# Antibody side chains at a charged site on Immunity protein 35

A protein surface rich in glutamate and lysine is well solvated, and a binder that covers it has to compensate for the water it displaces. This site on Immunity protein 35 from Chryseobacterium poses that problem across a charged helix, the N-terminal segment, an acidic loop and nearby strand residues. The binder is an antibody Fv, examined here as a ranked series of variants. All structures are predictions, and each ranking comes from scoring a modelled interface rather than from measuring binding.

Target sequence: MNYTQKEILEKAKIILKDLQAKYYNEKNIKGASFEKEKSIHGNENKKLPCWTVLINEPVFNSSIFLYISDEDAEPIYIRSKHKTSEIIKNSDGTYIRK

Starting Fv: VH: QVQLQESGPGLVKPSETLSLTCTVSGFSIIQYRLHWVRQAPGKGLEWLGVIFLRTLVTYNTPFTSRLTISVDTSKNQFSLKLSSVTAADTAVYYCARNNGGPFEHWGQGTLVTVSS VL: EIVLTQSPDFQSVTPKEKVTITCRASQSVGTSLHWYQQKPDQSPKLLIKHATTLESGIPSRFSGSGSGTDFTLTINSLEAEDAATYYCQQKDETTYTFGQGTKLEIK

Here is the predicted structure of the unmutated complex.
């Protein structure tokens, strides 16, 4: 593991502020778990060390999963009940869904 | 090209605050762990502390009461302030970065002398 | 706190000899131990990462071995330019520690 849980949770706040904007609430972030060889959504032959951040979605009483690479602490994709979205960084450095 | 460069006064009076800046290029300072390491003349390397994501700091235990590391993202710089200095704080000060492994990139170092 | 103890502190060596420097950690660090070379008036230079992996651009006469608590840096045929101080370094979650250094001088 290159990053600690504390570091990943702090990074998640930065990412989620960009993605959720006015709906962002840090109290919805519940924790992060590490997986040494996570298969990447959309490229099942590629595995990497990865953190999964668990976020509550209280409006729909469901969970959101944010996936952050342990190689560089950068987000890969975010998964909600009905949708998986790849995350990219805009030219101004903000995170957006692709 | 990844580059780190230390700057600041080379002479500081006892009891005052030592203040240094590391200017980086070739990467964004929010992407990496950013460190200060020092070396007293004729002595070994001493890790002082690290900052990550602007707010996550860890200081080496002897320095927790005197050391502040901070970031200015608009200038792509991070800084060291060491309060209440004595002659024992005379050293070459290095900035460095890592991403989880070794310190792969170092500044050239700057000598700070604490003297009356 | 994890303490790294290097041996020897100082060694006078002859060119073309094999040189061995050791680093002992007070607790297991797995393979999270790195080696640096520092020449006078220069910043440290990474030699070996993750106990055994040679950094790009470093001569193959340098090698590292070990895991857990006992680590070794080996120079298999010493060159005059290898006269320097060598440091081991580890990371413990969020804290970083250097060994005290091993100075090599040419006889």
């Amino acid at each position: 593991m290159n990053y600690t849980q504390k570091e990943i949770l702090e990074k998640a706040k930065i990412i989620l502020k960009d993605l959720q904007a006015k709906y962002y609430n840090e109290k919805n972030i519940k924790g992060a778990s590490f997986e040494k060889e996570k298969s990447i959504h959309g490229n099942e032959n590629k595995k990497l060390p990865c953190w999964t951040v668990l976020i509550n979605e209280p409006v729909f009483n469901s969970s959101i999963f944010l996936y952050i690479s342990d190689e560089d602490a950068e987000p890969i994709y975010i998964r909600s009940k009905h949708k998986t979205s790849e995350i990219i960084k805009n030219s101004d450095g903000t995170y957006i869904r692709k | 090209q990844v580059q780190l460069q230390e700057s600041g006064p080379g002479l500081v009076k006892p009891s005052e605050t030592l203040s240094l800046t590391c200017t980086v290029s070739g990467f964004s300072i929010i992407q990496y762990r950013l460190h200060w390491v020092r070396q007293a003349p004729g002595k070994g390397l001493e890790w002082l502390g690290v900052i990550f994501l602007r707010t996550l700091v860890t200081y080496n235990t002897p320095f927790t009461s005197r050391l502040t590391i901070s970031v200015d993202t608009s200038k792509n710089q991070f800084s060291l302030k060491l309060s209440s200095v004595t002659a024992a704080d005379t050293a070459v000060y290095y900035c460095a970065r890592n991403n989880g492994g070794p310190f792969e990139h170092w500044g050239q170092g700057t000598l700070v002398t604490v003297s009356s | 706190e994890i303490v790294l103890t290097q041996s020897p502190d100082f060694q006078s060596v002859t060119p073309k000899e094999k040189v061995t420097i050791t680093c002992r950690a007070s607790q297991s660090v797995g393979t999270s131990l790195h080696w640096y070379q520092q020449k006078p008036d220069q910043s440290p230079k990474l030699l070996i990462k993750h106990a055994t992996t040679l950094e790009s651009g470093i001569p193959s006469r340098f090698s590292g071995s070990g895991s857990g608590t006992d680590f070794t840096l080996t120079i298999n045929s010493l060159e005059a330019e290898d006269a320097a101080t060598y440091y081991c370094q580890q990371k413990d979650e969020t804290t970083y520690t250097f060994g005290q250094g091993t100075k090599l001088e040419i006889k």

Numbering is sequential along each chain and follows no antibody scheme. Binder residues are labelled heavy or light. Each step makes a replacement in the parent sequence, meaning the best design so far, and is compared with that parent.

## CDR-H2 and the helix

Heavy L53R puts arginine in place of a CDR-H2 leucine that rests against E10, K11 and I14 on the target helix. The variant ranks far lower, and leucine stays. No reliable pose emerges, so the reason has to be inferred from the parent. Leucine probably suits the nonpolar patch formed by target I14 and the hydrocarbon stems of its charged neighbours, whereas arginine would bring extra length and a positive charge near target K11.

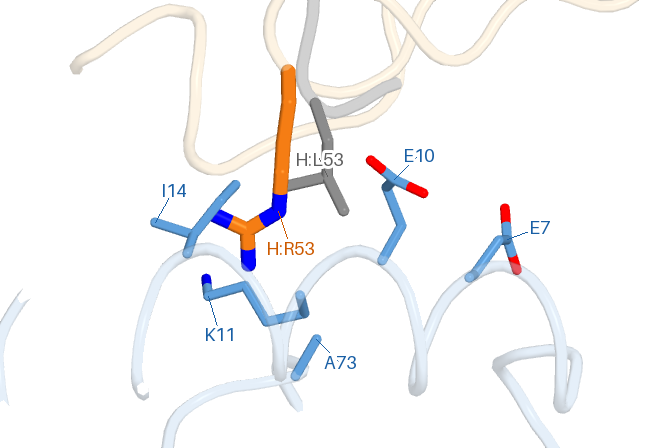
Heavy L53R laid onto the parent's pose, with the old side chain in gray, the new one in orange and target E7, E10, K11, I14 and A73 in blue. In every panel, a dashed line is a polar contact in that particular model; the text follows the consensus of the predictions, so the two can differ.

## CDR-H3 and CDR-H1 around the target's N-terminus

In CDR-H3, heavy N99D changes an asparagine that lies against target D72 and hydrogen bonds to target Y3 through both backbone and side chain. This step ranks lower and is not carried forward. The model cannot place the variant with confidence. Aspartate has nearly the shape of asparagine, but it lacks the amide's hydrogen bond donor, and its charge is likely to be unwelcome beside the target's acidic loop.

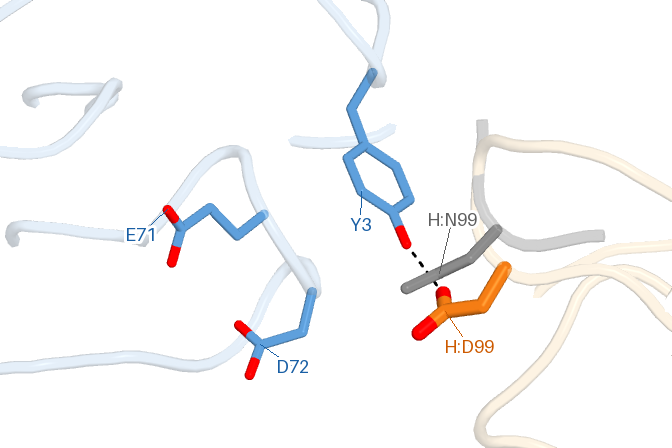
Heavy N99D with target Y3, E71 and D72.

The neighbouring replacement, heavy G100H, adds a ring where glycine only grazes target N2. It ranks about level with the parent sequence, which keeps its glycine. Histidine lies against target N2 and Y3 and hydrogen bonds to the backbone of target E71, but the backbone of heavy N99 loses its bond to target Y3. The gains and the loss may roughly cancel.

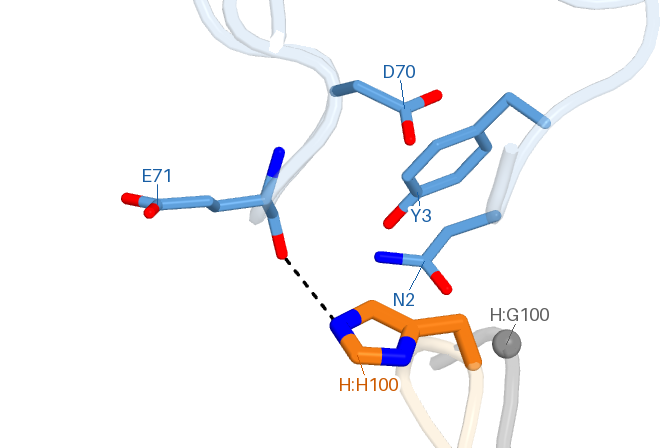
Heavy G100H with target N2, Y3, D70 and E71.

Heavy R33Y replaces a CDR-H1 arginine that hydrogen bonds to the backbone of target N2, leans on target Y3 and forms a salt bridge with target E7. The result ranks far lower, so arginine is retained. The tyrosine variant has no dependable binding geometry. A neutral ring cannot reproduce the salt bridge, and it is probably too rigid to reach between the target's N-terminal segment and helix as arginine does.

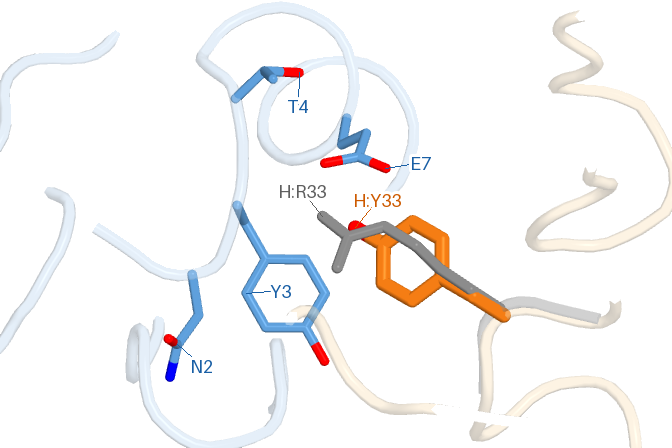
Heavy R33Y superimposed on the parent's pose, with target N2, Y3, T4 and E7.

Back in CDR-H3, heavy G101A adds a methyl group to a residue with no consistent target contact. This variant ranks higher and becomes the parent sequence. Alanine makes no consistent contact either, so its contacts do not explain the gain. One possibility is that it restricts the backbone freedom of the loop and favors a shape that fits the site.

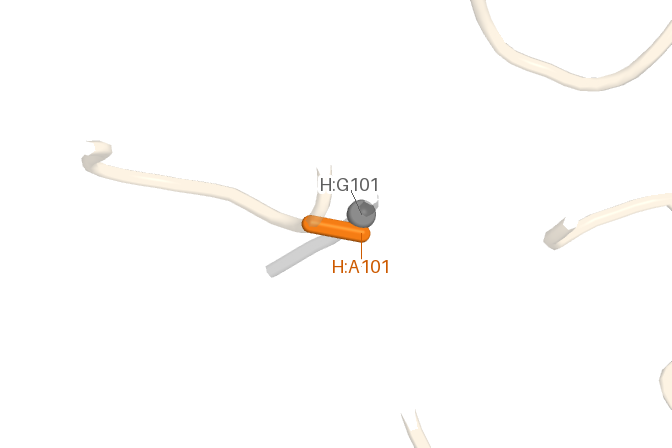
Heavy G101A, with no target residue close enough to be drawn.

## The heavy chain around target Y3

Heavy F52L exchanges a CDR-H2 phenylalanine, seated against target Y3 and E7, for a smaller aliphatic residue. Leucine ranks far lower and is dropped. The prediction does not settle on a trustworthy complex. Both residues are hydrophobic, which suggests that the size and flat face of the ring matter here, perhaps because they complement the target tyrosine.

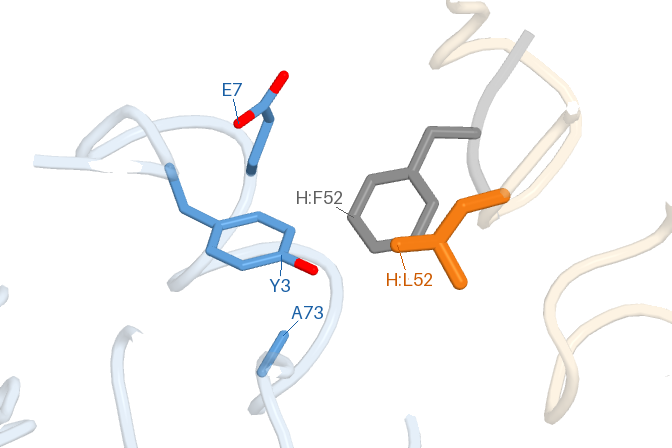
Heavy F52L with target Y3, E7 and A73.

Heavy N99K alters the CDR-H3 asparagine, whose contact in the current parent is limited to target D72. With lysine the design ranks higher, and the replacement joins heavy G101A in the parent sequence. Lysine still touches target D72, forms a salt bridge with target E74 and hydrogen bonds through its backbone to target Y3. Charge complementarity with the acidic loop would account for both this result and the lower rank of aspartate at the same position.

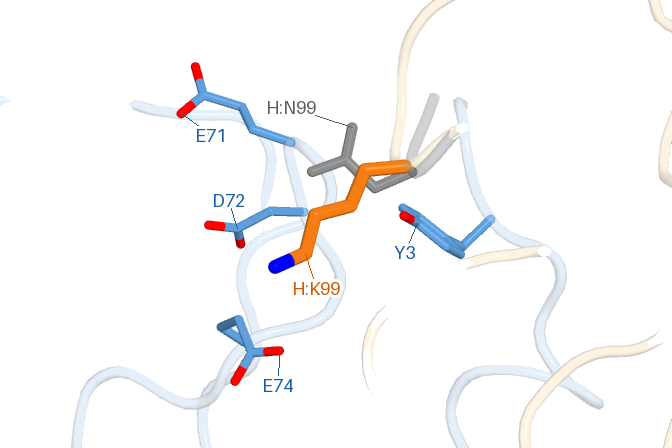
Heavy N99K with target Y3, E71, D72 and E74.

## CDR-H2 around target E10

Heavy L53I swaps the leucine on target E10, K11 and I14 for its isomer. The step ranks lower, leaving the parent sequence as it is. Isoleucine touches the same target residues, so the difference is not evident from the contacts. Branching closer to the backbone may alter the fit or the loop conformation. Taken with the arginine result, this suggests a position sensitive to shape as well as polarity.

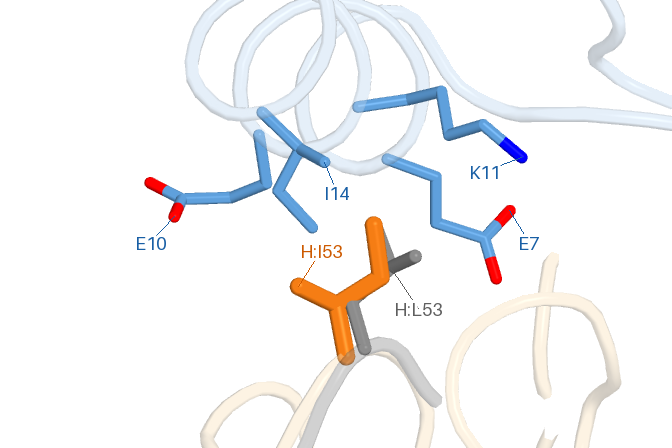
Heavy L53I with target E7, E10, K11 and I14.

With heavy T55V, a methyl group takes the place of the hydroxyl on a threonine that just brushes target E10. The ranking is essentially unchanged, and threonine stays. Valine sits more fully against target E10, but a little more nonpolar contact with a glutamate at the edge of the site appears to be worth little.

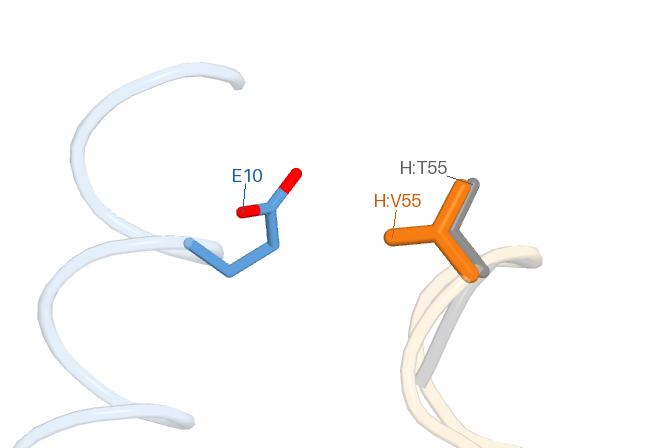
Heavy T55V with target E10.

Heavy L56G removes a side chain that lies along K6, E7 and E10 of the target helix. Glycine ranks far lower than the parent and is not kept. Where this variant would sit on the target is uncertain. Leucine probably supplies useful packing over the methylene groups of these charged residues, and glycine would both give that up and make CDR-H2 more flexible.

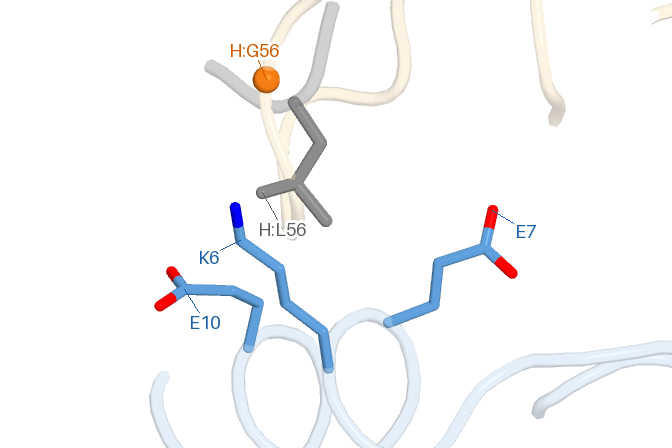
Heavy L56G laid onto the parent's pose, with target K6, E7 and E10.

## CDR-H1, CDR-L3 and CDR-H2 across the site

In CDR-H1, heavy Q31L replaces a glutamine in glancing contact with target E74 and K89. Variant and parent rank about the same, so glutamine remains. Leucine skims target K11, E74, K89 and Y95 without settling against any of them. There seems to be no pocket here to reward a hydrophobic side chain.

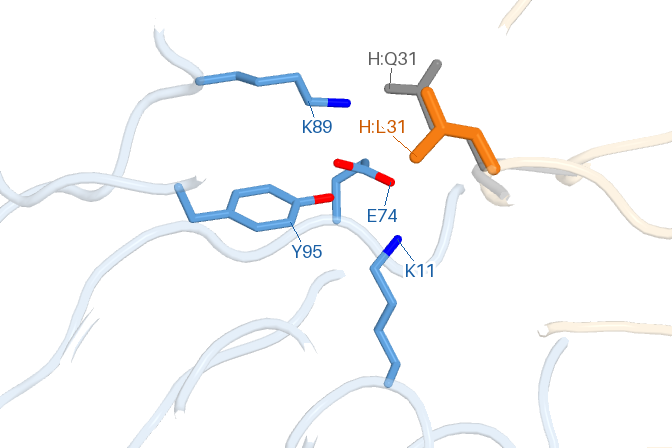
Heavy Q31L with target K11, E74, K89 and Y95.

Light E93I changes a CDR-L3 glutamate that rests on target T4. It ranks far lower, and the parent sequence keeps glutamate. Isoleucine makes only faint contact with target N2 and T4. The looser packing may contribute, although it hardly explains so large a drop. An effect on loop shape or local electrostatics is also possible.

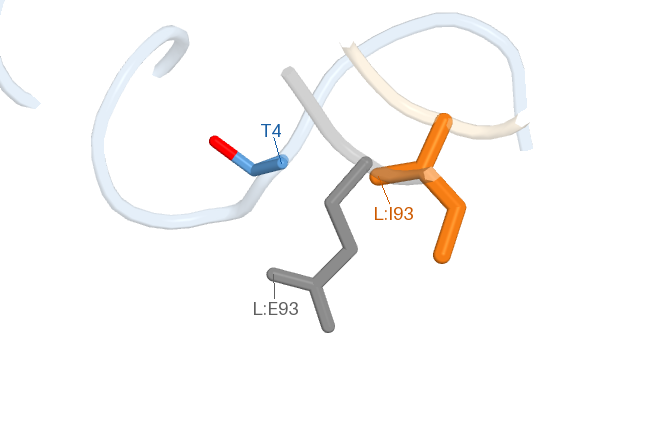
Light E93I with target T4.

Heavy F52N puts a small polar amide in place of the ring that meets target Y3 and E7. This replacement ranks far lower as well and is set aside. No convincing pose is available from which to read new contacts. Since neither asparagine nor leucine stands in for phenylalanine, the likeliest common cause is the loss of its broad aromatic surface.

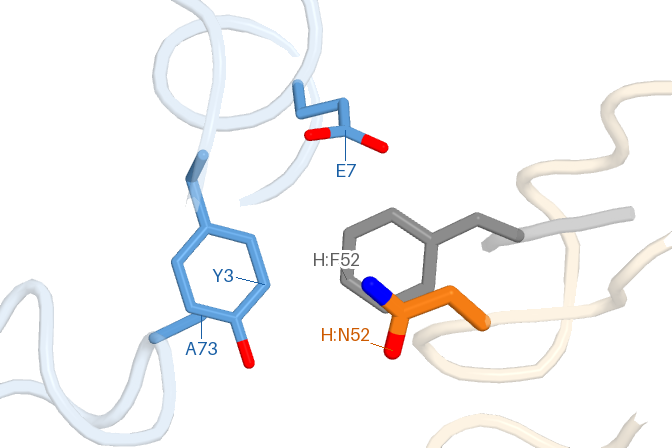
Heavy F52N with target Y3, E7 and A73.

## The heavy chain near target E74 and K89

Heavy Q31D introduces a negative charge where glutamine lightly touches target E74 and K89. Aspartate ranks higher and enters the parent sequence alongside heavy N99K+G101A. It forms a salt bridge with target K89, while also coming close to the like charge of target E74. The attraction apparently outweighs the repulsion, and it offers a pairing that neither glutamine nor leucine can make.

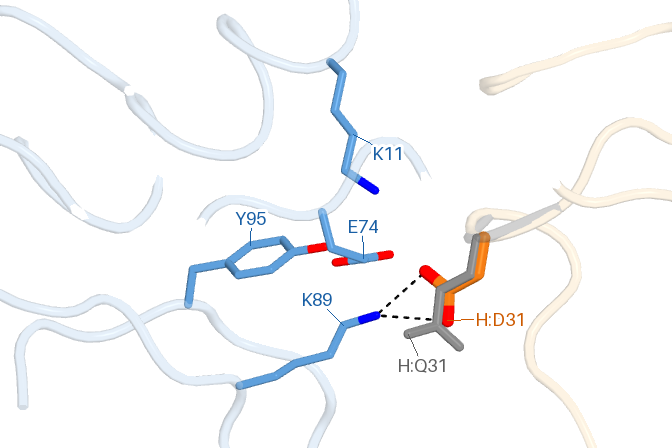
Heavy Q31D with target K11, E74, K89 and Y95.

Heavy K99R changes the cation at a position where lysine lies against target D72 and E74 and forms a salt bridge with the latter. The two designs rank about equally, and lysine is kept. Arginine preserves those contacts, hydrogen bonds to the backbone of target D72 and uses its own backbone to bond to target Y3. It also approaches the positive charge of target K89, which may offset the added bonds. Alternatively, the charge that lysine and arginine share may provide most of the benefit.

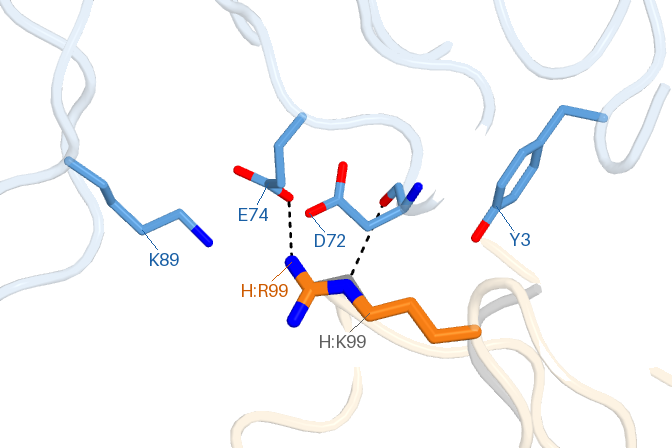
Heavy K99R with target Y3, D72, E74 and K89.

## The whole interface

The best design of the series carries heavy Q31D+N99K+G101A. It ranks far higher than the starting Fv, and its interface is predicted with confidence.

Final Fv: VH: QVQLQESGPGLVKPSETLSLTCTVSGFSIIDYRLHWVRQAPGKGLEWLGVIFLRTLVTYNTPFTSRLTISVDTSKNQFSLKLSSVTAADTAVYYCARNKGAPFEHWGQGTLVTVSS VL: EIVLTQSPDFQSVTPKEKVTITCRASQSVGTSLHWYQQKPDQSPKLLIKHATTLESGIPSRFSGSGSGTDFTLTINSLEAEDAATYYCQQKDETTYTFGQGTKLEIK

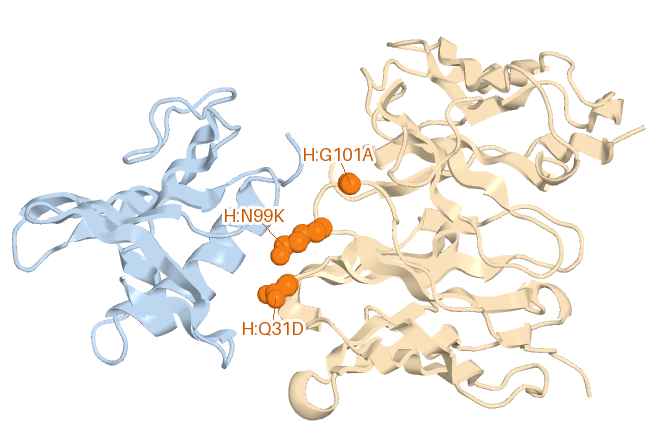
The final complex, with the target in pale blue, the binder in pale orange and the side chains that differ from the start as orange spheres.

Along the target helix, the predictions favor closely fitting nonpolar side chains despite the many surface charges. Heavy L53 covers target E10, K11 and I14, and heavy L56 covers target K6, E7 and E10. Where the helix meets the N-terminal segment, they favor the aromatic ring of heavy F52 and the arginine at heavy 33, which links target N2, Y3 and E7. Light E93 is preferred over isoleucine beside target T4. The final model also places heavy I30 against target I14 and shows hydrogen bonds to target N2 from light K91 and the backbone of heavy G100, although heavy I30 and light K91 are untested.

Near the acidic loop and strands, the predictions favor complementary charges: lysine or arginine at heavy 99 for target E74, and aspartate at heavy 31 for target K89. Alanine is preferred to glycine at heavy 101, possibly through its effect on the loop.

The predictions disfavor an acid at heavy 99, tyrosine at heavy 33, loss of the ring at heavy 52, arginine or isoleucine at heavy 53 and removal of the side chain at heavy 56. Added contact alone, as with leucine at heavy 31, valine at heavy 55 or histidine at heavy 100, brings no clear gain in predicted binding.